# Mutating a minibinder against an Acetobacter CobE/GbiG domain protein

A loop phenylalanine is the landmark of this site on the CobE/GbiG C-terminal domain-containing protein from Acetobacter indonesiensis. Facing it is a 63-residue minibinder. Every structure and binding outcome here comes from computation rather than experiment.

The target sequence, possibly one domain of the protein: MSVLGMGWNSRATVEKAVALAKTVVQDGNTSKMTHLAVPAFKHESTLPVAVASELGLQLVWISQQDMLDVQVKCQTFSQKTYSETGMASVAEACALAAAGRGAVLLVPRRAADHVTCALAGALAEGGAQ

The starting binder: QQQFNPNQTPEEQRLAVDFRVEMIIKRHRMGRRLARRFRREAERLYREGRAYYEDLLRLYRSL

This is the structural model for those sequences.
Amino acid sequence: MSVLGMGWNSRATVEKAVALAKTVVQDGNTSKMTHLAVPAFKHESTLPVAVASELGLQLVWISQQDMLDVQVKCQTFSQKTYSETGMASVAEACALAAAGRGAVLLVPRRAADHVTCALAGALAEGGAQ
Amino acid sequence: QQQFNPNQTPEEQRLAVDFRVEMIIKRHRMGRRLARRFRREAERLYREGRAYYEDLLRLYRSL
Repeated sequence: MSVLGMGWNSRATVEKAVALAKTVVQDGNTSKMTHLAVPAFKHESTLPVAVASELGLQLVWISQQDMLDVQVKCQTFSQKTYSETGMASVAEACALAAAGRGAVLLVPRRAADHVTCALAGALAEGGAQ
Repeated sequence: QQQFNPNQTPEEQRLAVDFRVEMIIKRHRMGRRLARRFRREAERLYREGRAYYEDLLRLYRSL
């Protein structure tokens, strides 16, 4: 199971967010994506609901504390994001938090058109049988 | 697997690893002497391309 994490600013559009998300999914080479994880502090935005619907994903809202708990696992440090939110990366933190304990980044933060996106998944698999 | 986002500039990549090291120092409340030793050893891991969270945590536990 893998989780798509997303951040955005007020100039983002559903079309551009979906486009970026698809490139991240493609790079992650996964068919097991089930959720779109977004920051709970942006609960007033309608963008994540529309993006989740377009991608056929279940939306999950990630608390600030859950994002803070996984900051040490982020691969990206964005000075702008840190100054605005206290997070190294919102997209990475949301993906990691939702994917759960043991999760790793499969695709680190990618940014385009006022949207950021990342992909996380659990690395803990038994050996192939 | 990468210790930083390869799509960022070298300066940004350095900051990402530095931020992770300082977060670990803060989370584990390392004293000045231990933090200095940890930073020094973490620099070696960074130069080896191995400054992942798990490797840094393993380093901390070994000091």

That phenylalanine is the target's F77, and the binder's first helix lays L15, A16 and F19 against it. Further along, the binder's R20, M23 and R27, with Y53 from its third helix, gather around target V72. The binder's N-terminal loop meets the target through N5 and Q8. Each candidate is a mutation of the working design, meaning the best one so far, and is compared with it.

1. Q: What does R20->H do to the strength of the complex? A: It is predicted to weaken it sharply. Binder R20, in the first helix, lies against target V72 and hydrogen bonds to the backbone of V72 and C74. With histidine, no reliable binding arrangement emerges. The short ring probably cannot match arginine's reach or its spread of hydrogen bond donors.

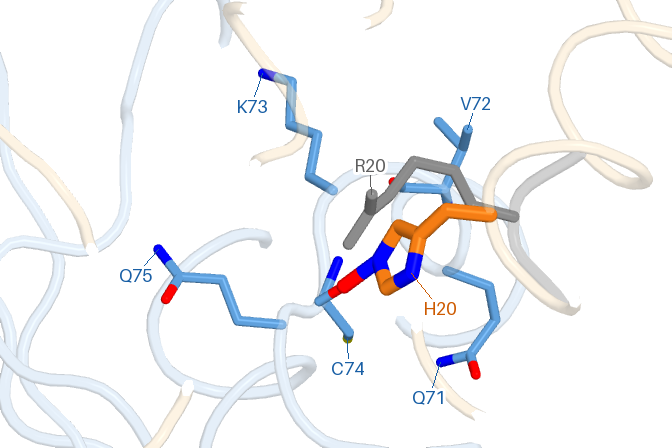
R20->H beside target V72 and C74, with the old side chain gray, the new one orange and target residues blue. Dashes in these pictures mark polar contacts in a single prediction; only those that persist from model to model count as bonds in the text.

2. Q: Would you expect Q2->E to help this binder engage the target? A: No, it should hinder engagement considerably. Either residue at this spot in the binder's N-terminal loop only grazes target Q75, though binder R20 loses its packing on target V72. The added negative charge may be unwelcome, but the local contacts do not explain so large a drop.

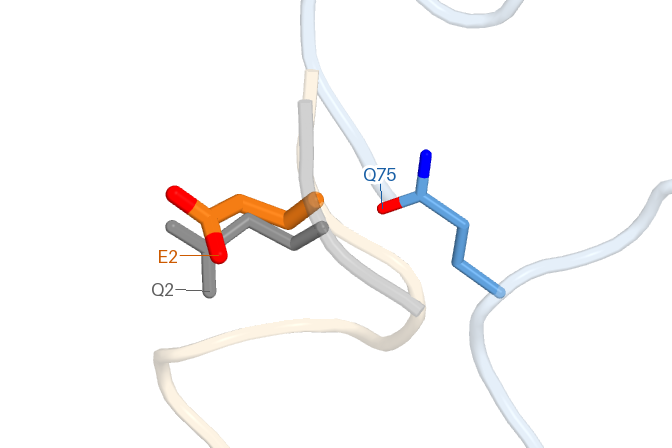
Q2->E near target Q75.

3. Q: How would you summarise the binding consequence of F19->W? A: Reduced binding, as modelled. The binder's F19 nestles against target F77, Y82 and A88. Tryptophan keeps F77 and A88 but trades Y82 for Q71. Binder Q8 also stops packing on target T76, as do binder R20 and M23 on target V72, suggesting that the larger ring nudges the binder out of place.

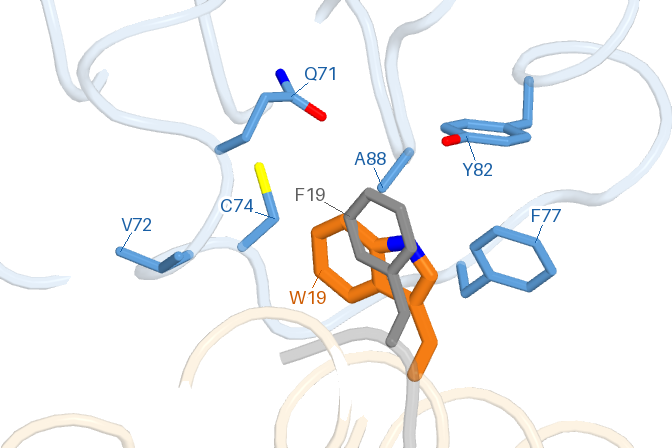
F19->W among target Q71, F77, Y82 and A88.

4. Q: What does F19->M do to the strength of the complex? A: It greatly weakens the predicted complex. The phenylalanine's contacts with target F77, Y82 and A88 give way to an uncertain placement of the binder. Methionine is hydrophobic too, so this patch seems to need the flat, rigid face of a ring.

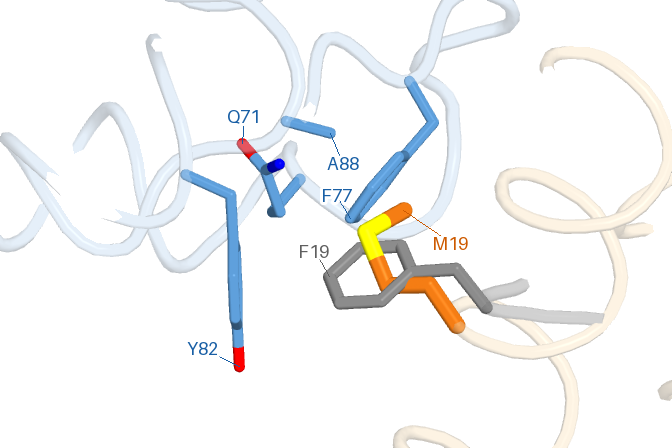
F19->M with target F77, Y82 and A88.

5. Q: Would you expect F19->Y to help the binder engage? A: Yes, it should help. Tyrosine keeps the packing on target F77, Y82 and A88, although binder M23 slips off target V72. The ring retains phenylalanine's shape and adds a hydroxyl, which may suit a polar rim around the patch. The packing alone does not explain the gain. F19->Y joins the working design.

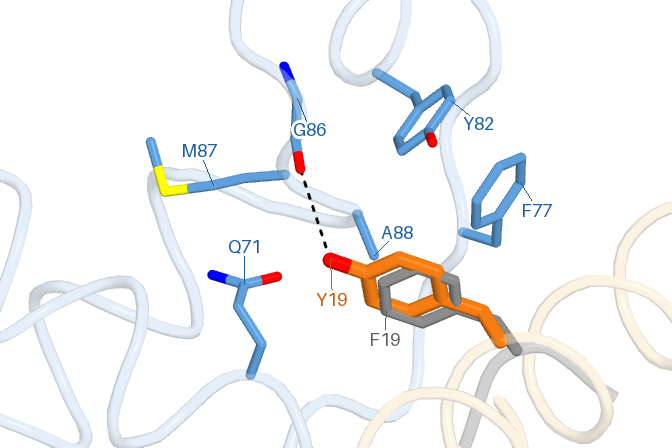
F19->Y beside target F77, Y82, G86 and A88.

6. Q: What is the binding consequence of N5->L? A: Much reduced binding is predicted. In the binder's loop, N5 rests on target Q75, T76 and P108. It hydrogen bonds to T76 and the backbone of R109, while its own backbone pairs with that of Q75. The leucine variant finds no convincing fit, probably because a similarly sized hydrocarbon cannot replace the amide's hydrogen bonds.

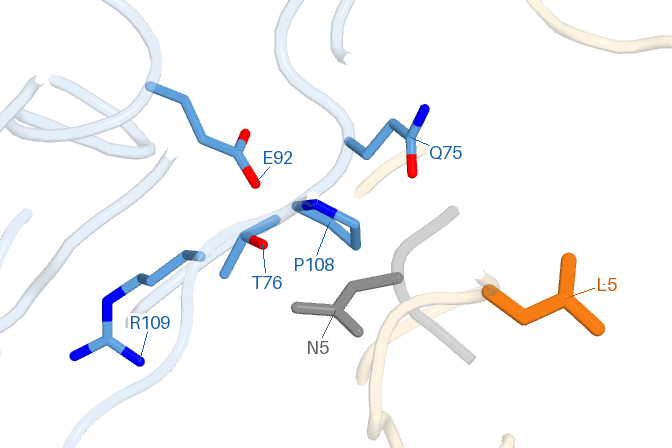
N5->L laid onto the earlier design's pose, with target Q75, T76, P108 and R109.

7. Q: What does F4->Y do to the strength of the complex? A: It weakens it substantially in the model. Both rings merely brush target Q75 from the binder's loop. Binder Y19 gains contact with target Q71 and binder M23 regains target V72, but binder N5 loses its backbone bond to target Q75 and its packing on T76. Disturbing that neighbour may be the real cost.

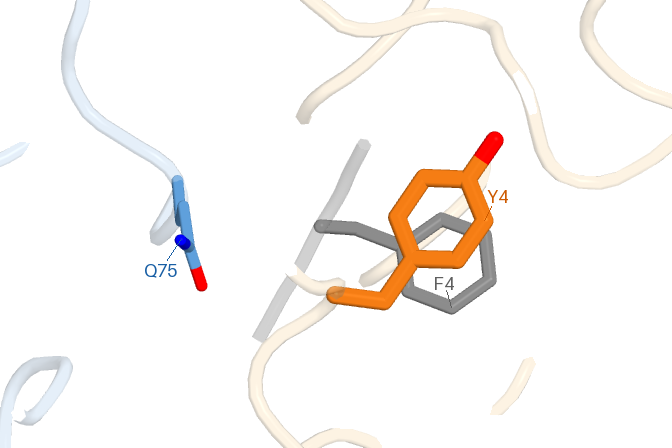
F4->Y near target Q75.

8. Q: Would you expect Y53->M to improve engagement? A: No, it should be a major hindrance. From the binder's third helix, Y53 covers target V72 and K73. With methionine, the binder has no dependable position on the target. A broad ring presumably covers the valine and the lysine's hydrocarbon stem better than a thin, flexible chain.

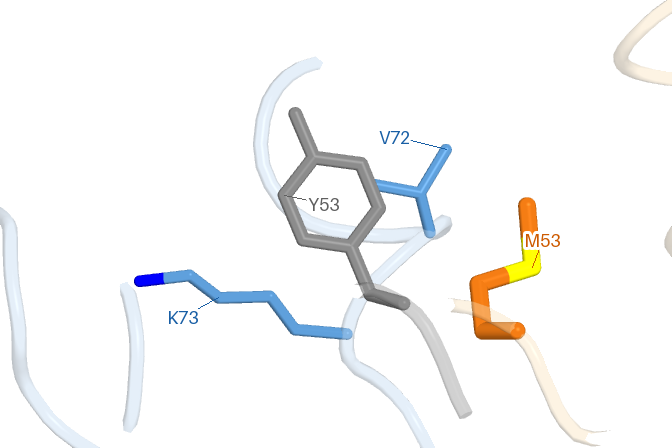
Y53->M with target V72 and K73.

9. Q: How would you sum up R20->P? A: Severely reduced binding, by prediction. Arginine's packing on target V72 and its bonds to the V72 and C74 backbone give way to an unsettled complex. Proline has no donors to offer and may also kink the binder's first helix. As with histidine, the missing reach is a likely cause.

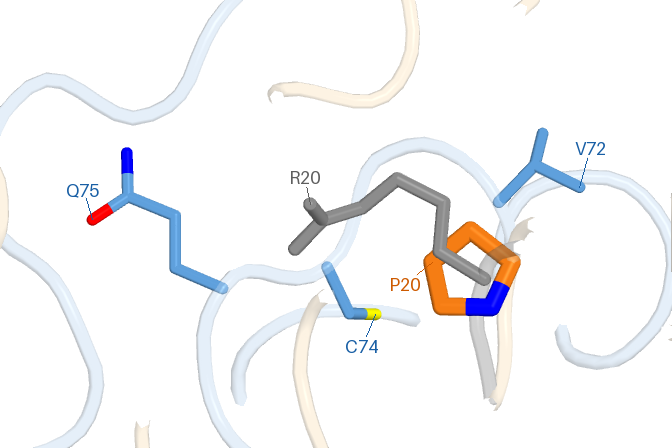
R20->P laid onto the earlier design's pose, with target V72, C74 and Q75.

10. Q: What does R27->K do to the strength of the complex? A: It is computed to weaken it greatly. Binder R27 reaches from the first helix to hydrogen bond with the backbone of target D69, whereas lysine holds no lasting target contact. The charge is unchanged, so arginine's length and forked tip appear to be what count.

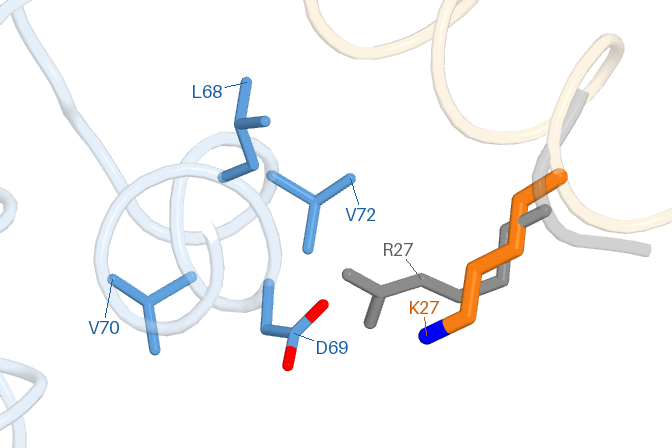
R27->K near target D69 and V72.

11. Q: Would you expect E12->Y to help engagement? A: No, it should hinder it badly. E12, in the binder's first helix, only skims target F77, and the tyrosine variant cannot be placed with confidence. A bulky ring might crowd the target loop, or the acid might steady the binder itself. So faint a contact cannot settle the matter.

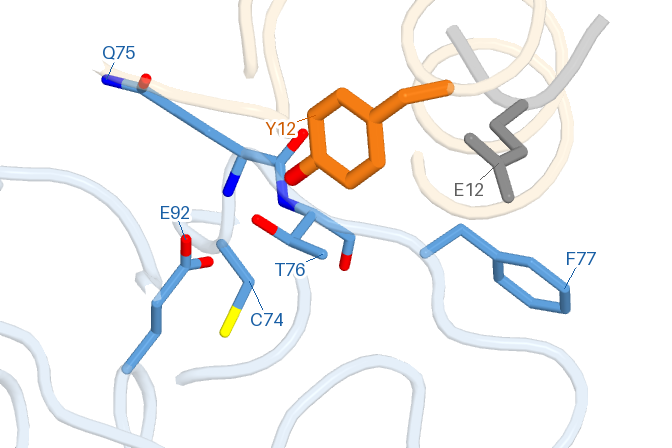
E12->Y laid onto the earlier design's pose, with target Q75, T76 and F77.

12. Q: What is the binding consequence of Q8->E? A: A steep fall in predicted binding. Q8, in the binder's loop, leans on target T76 and hydrogen bonds to the backbone of F77. Glutamate leaves the binder without a clear docking position. It has nearly the same shape, but is charged and cannot donate a hydrogen bond, so the neutral amide seems important.

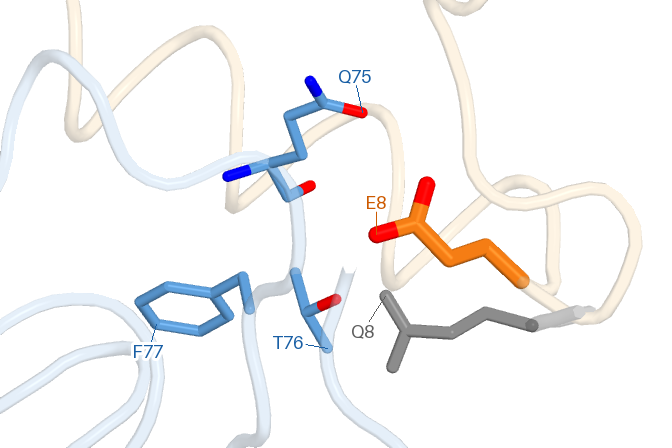
Q8->E beside target T76 and F77.

13. Q: What does A16->S do to the strength of the complex? A: It weakens the modelled complex markedly. The methyl of binder A16 sits against target F77. Serine gives that up for a hydrogen bond to the target's Q75 backbone, while binder Y19 picks up target Q71 and M87. The new bond apparently does not repay the loss of a snug nonpolar fit.

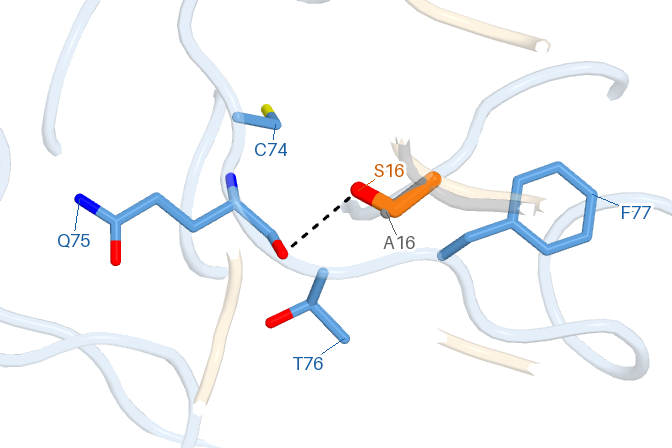
A16->S beside target Q75 and F77.

14. Q: Would you expect F4->L to help the binder engage? A: No, it should set engagement well back. Leucine, like phenylalanine, hardly meets target Q75. Binder Y19 gains target Q71, but binder A16 loses target F77. Since both replacements for F4 shift contacts elsewhere, it may help shape the binder's loop, though that is an inference.

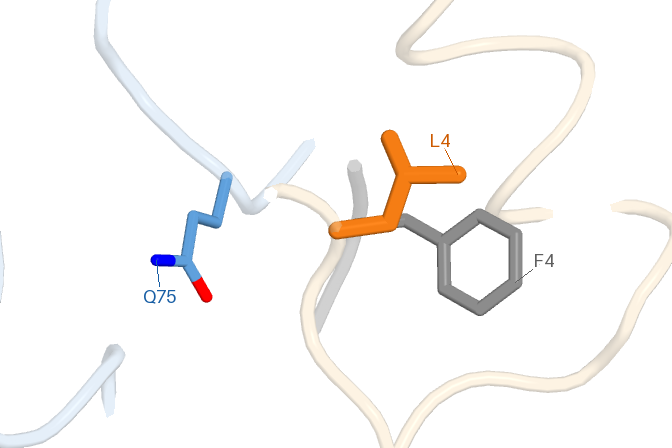
F4->L near target Q75.

15. Q: How would you summarise A16->F? A: Strongly reduced binding is expected. Where alanine meets only target F77, phenylalanine spreads over C74, Q75, T76, F77 and A88, and binder Y19 adds target Q71 and M87. However, binder R20 stops packing on target V72 and binder Y53 leaves target K73. The ring may act as a wedge. Together with serine, this suggests the position needs to be both small and nonpolar.

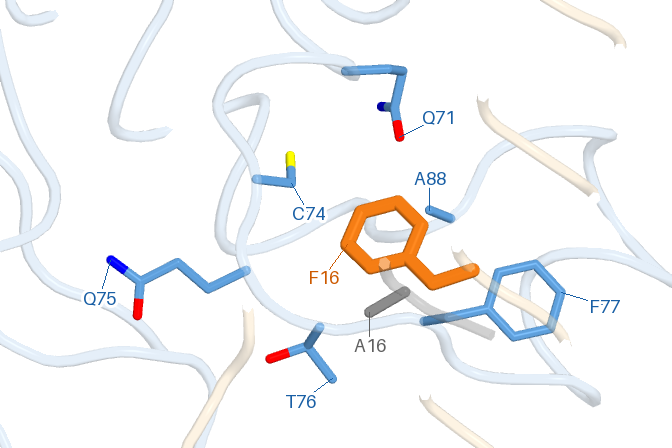
A16->F among target C74, Q75, T76, F77 and A88.

16. Q: What does Y53->F do to the strength of the complex? A: Nothing notable is predicted. Phenylalanine covers target V72 and K73 just as the binder's tyrosine does. Given the methionine result, the ring seems to do the work and the hydroxyl looks dispensable. The working design keeps Y53.

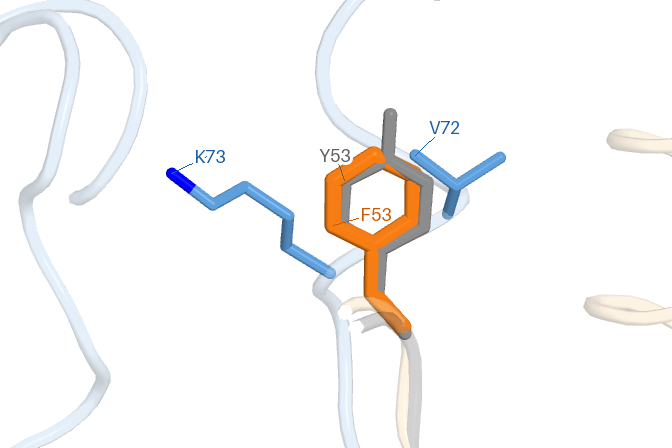
Y53->F against target V72 and K73.

17. Q: Would you expect Q2->K to help engagement? A: Yes, it should help. Lysine, like glutamine, makes only glancing contact with target Q75, so the contacts offer no explanation. Glutamate went the other way at this binder position, which hints at a preference for positive charge, although no salt bridge appears. Q2->K is carried forward.

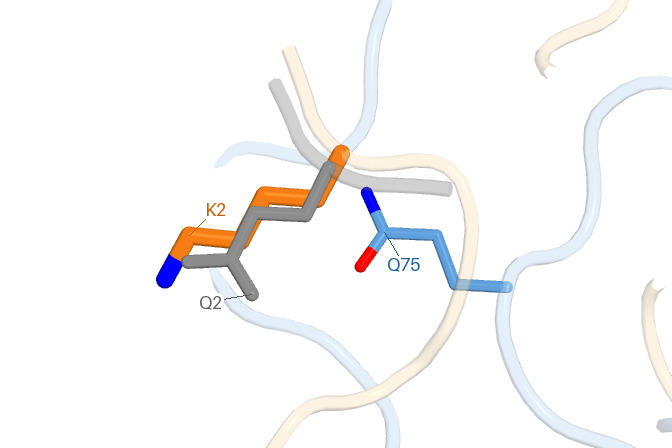
Q2->K near target Q75.

18. Q: What is the binding consequence of N5->R? A: Greatly reduced binding, as computed. Binder N5 is tucked among target Q75, T76 and P108, with hydrogen bonds to Q75, T76 and R109. Arginine yields no trustworthy arrangement. It can donate hydrogen bonds, but is probably too long for the niche. With leucine also costly, a short polar side chain looks like the requirement.

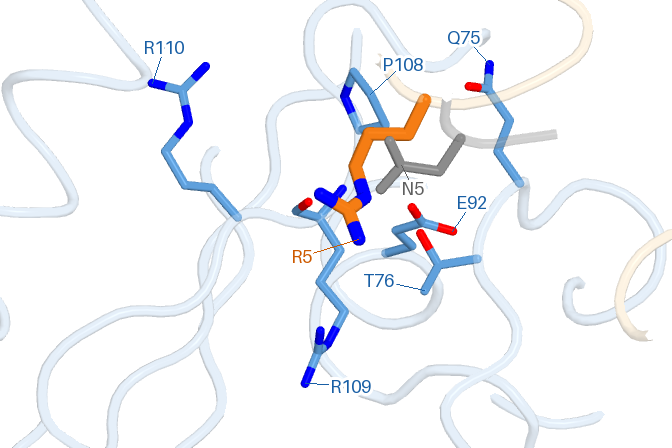
N5->R laid onto the earlier design's pose, with target Q75, T76, P108 and R109.

The best design overall carries Q2->K/F19->Y: QKQFNPNQTPEEQRLAVDYRVEMIIKRHRMGRRLARRFRREAERLYREGRAYYEDLLRLYRSL

It is predicted to bind far better than the starting design, with a confidently modelled interface. In that model, binder Y19 also hydrogen bonds to the backbone of target G86, a plausible role for its hydroxyl. Binder M23 rests on target Q71 and V72, and binder L15 on target F77 and Q79.

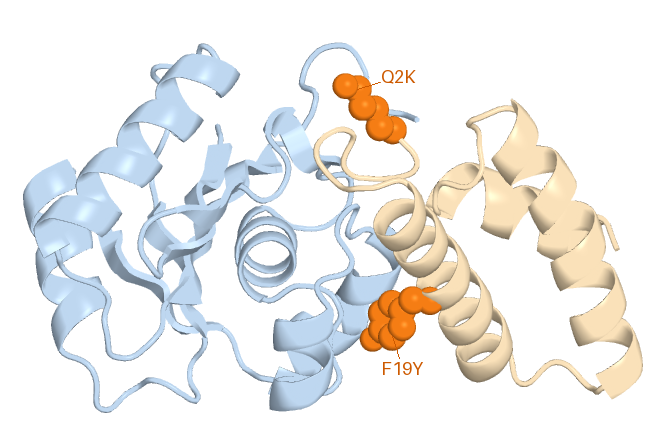
The whole final complex, with the target pale blue, the binder pale orange and the side chains that differ from the start as orange spheres.

The predictions favor a binder that covers two nonpolar patches on this target. Around target F77, they favor a small alanine at binder position 16 and a six-membered aromatic ring at 19, with tyrosine ahead of phenylalanine. Over target V72 and K73, either tyrosine or phenylalanine serves at binder position 53. Binder L15 and M23 add packing but are untested.

They also favor precise hydrogen bonds to the target's exposed backbone, made by neutral amides at binder N5 and Q8 and arginines at R20 and R27. Away from the main contacts, they prefer lysine at binder position 2, with F4 and E12 left alone.

The changes to avoid in the binder, going by these predictions, are acids at 2 or 8, extra bulk at 16, tryptophan at 19, methionine in place of the rings at 19 or 53, and shorter substitutes for the two arginines. A new contact appears to be worth little if it costs the ones already holding the binder in place.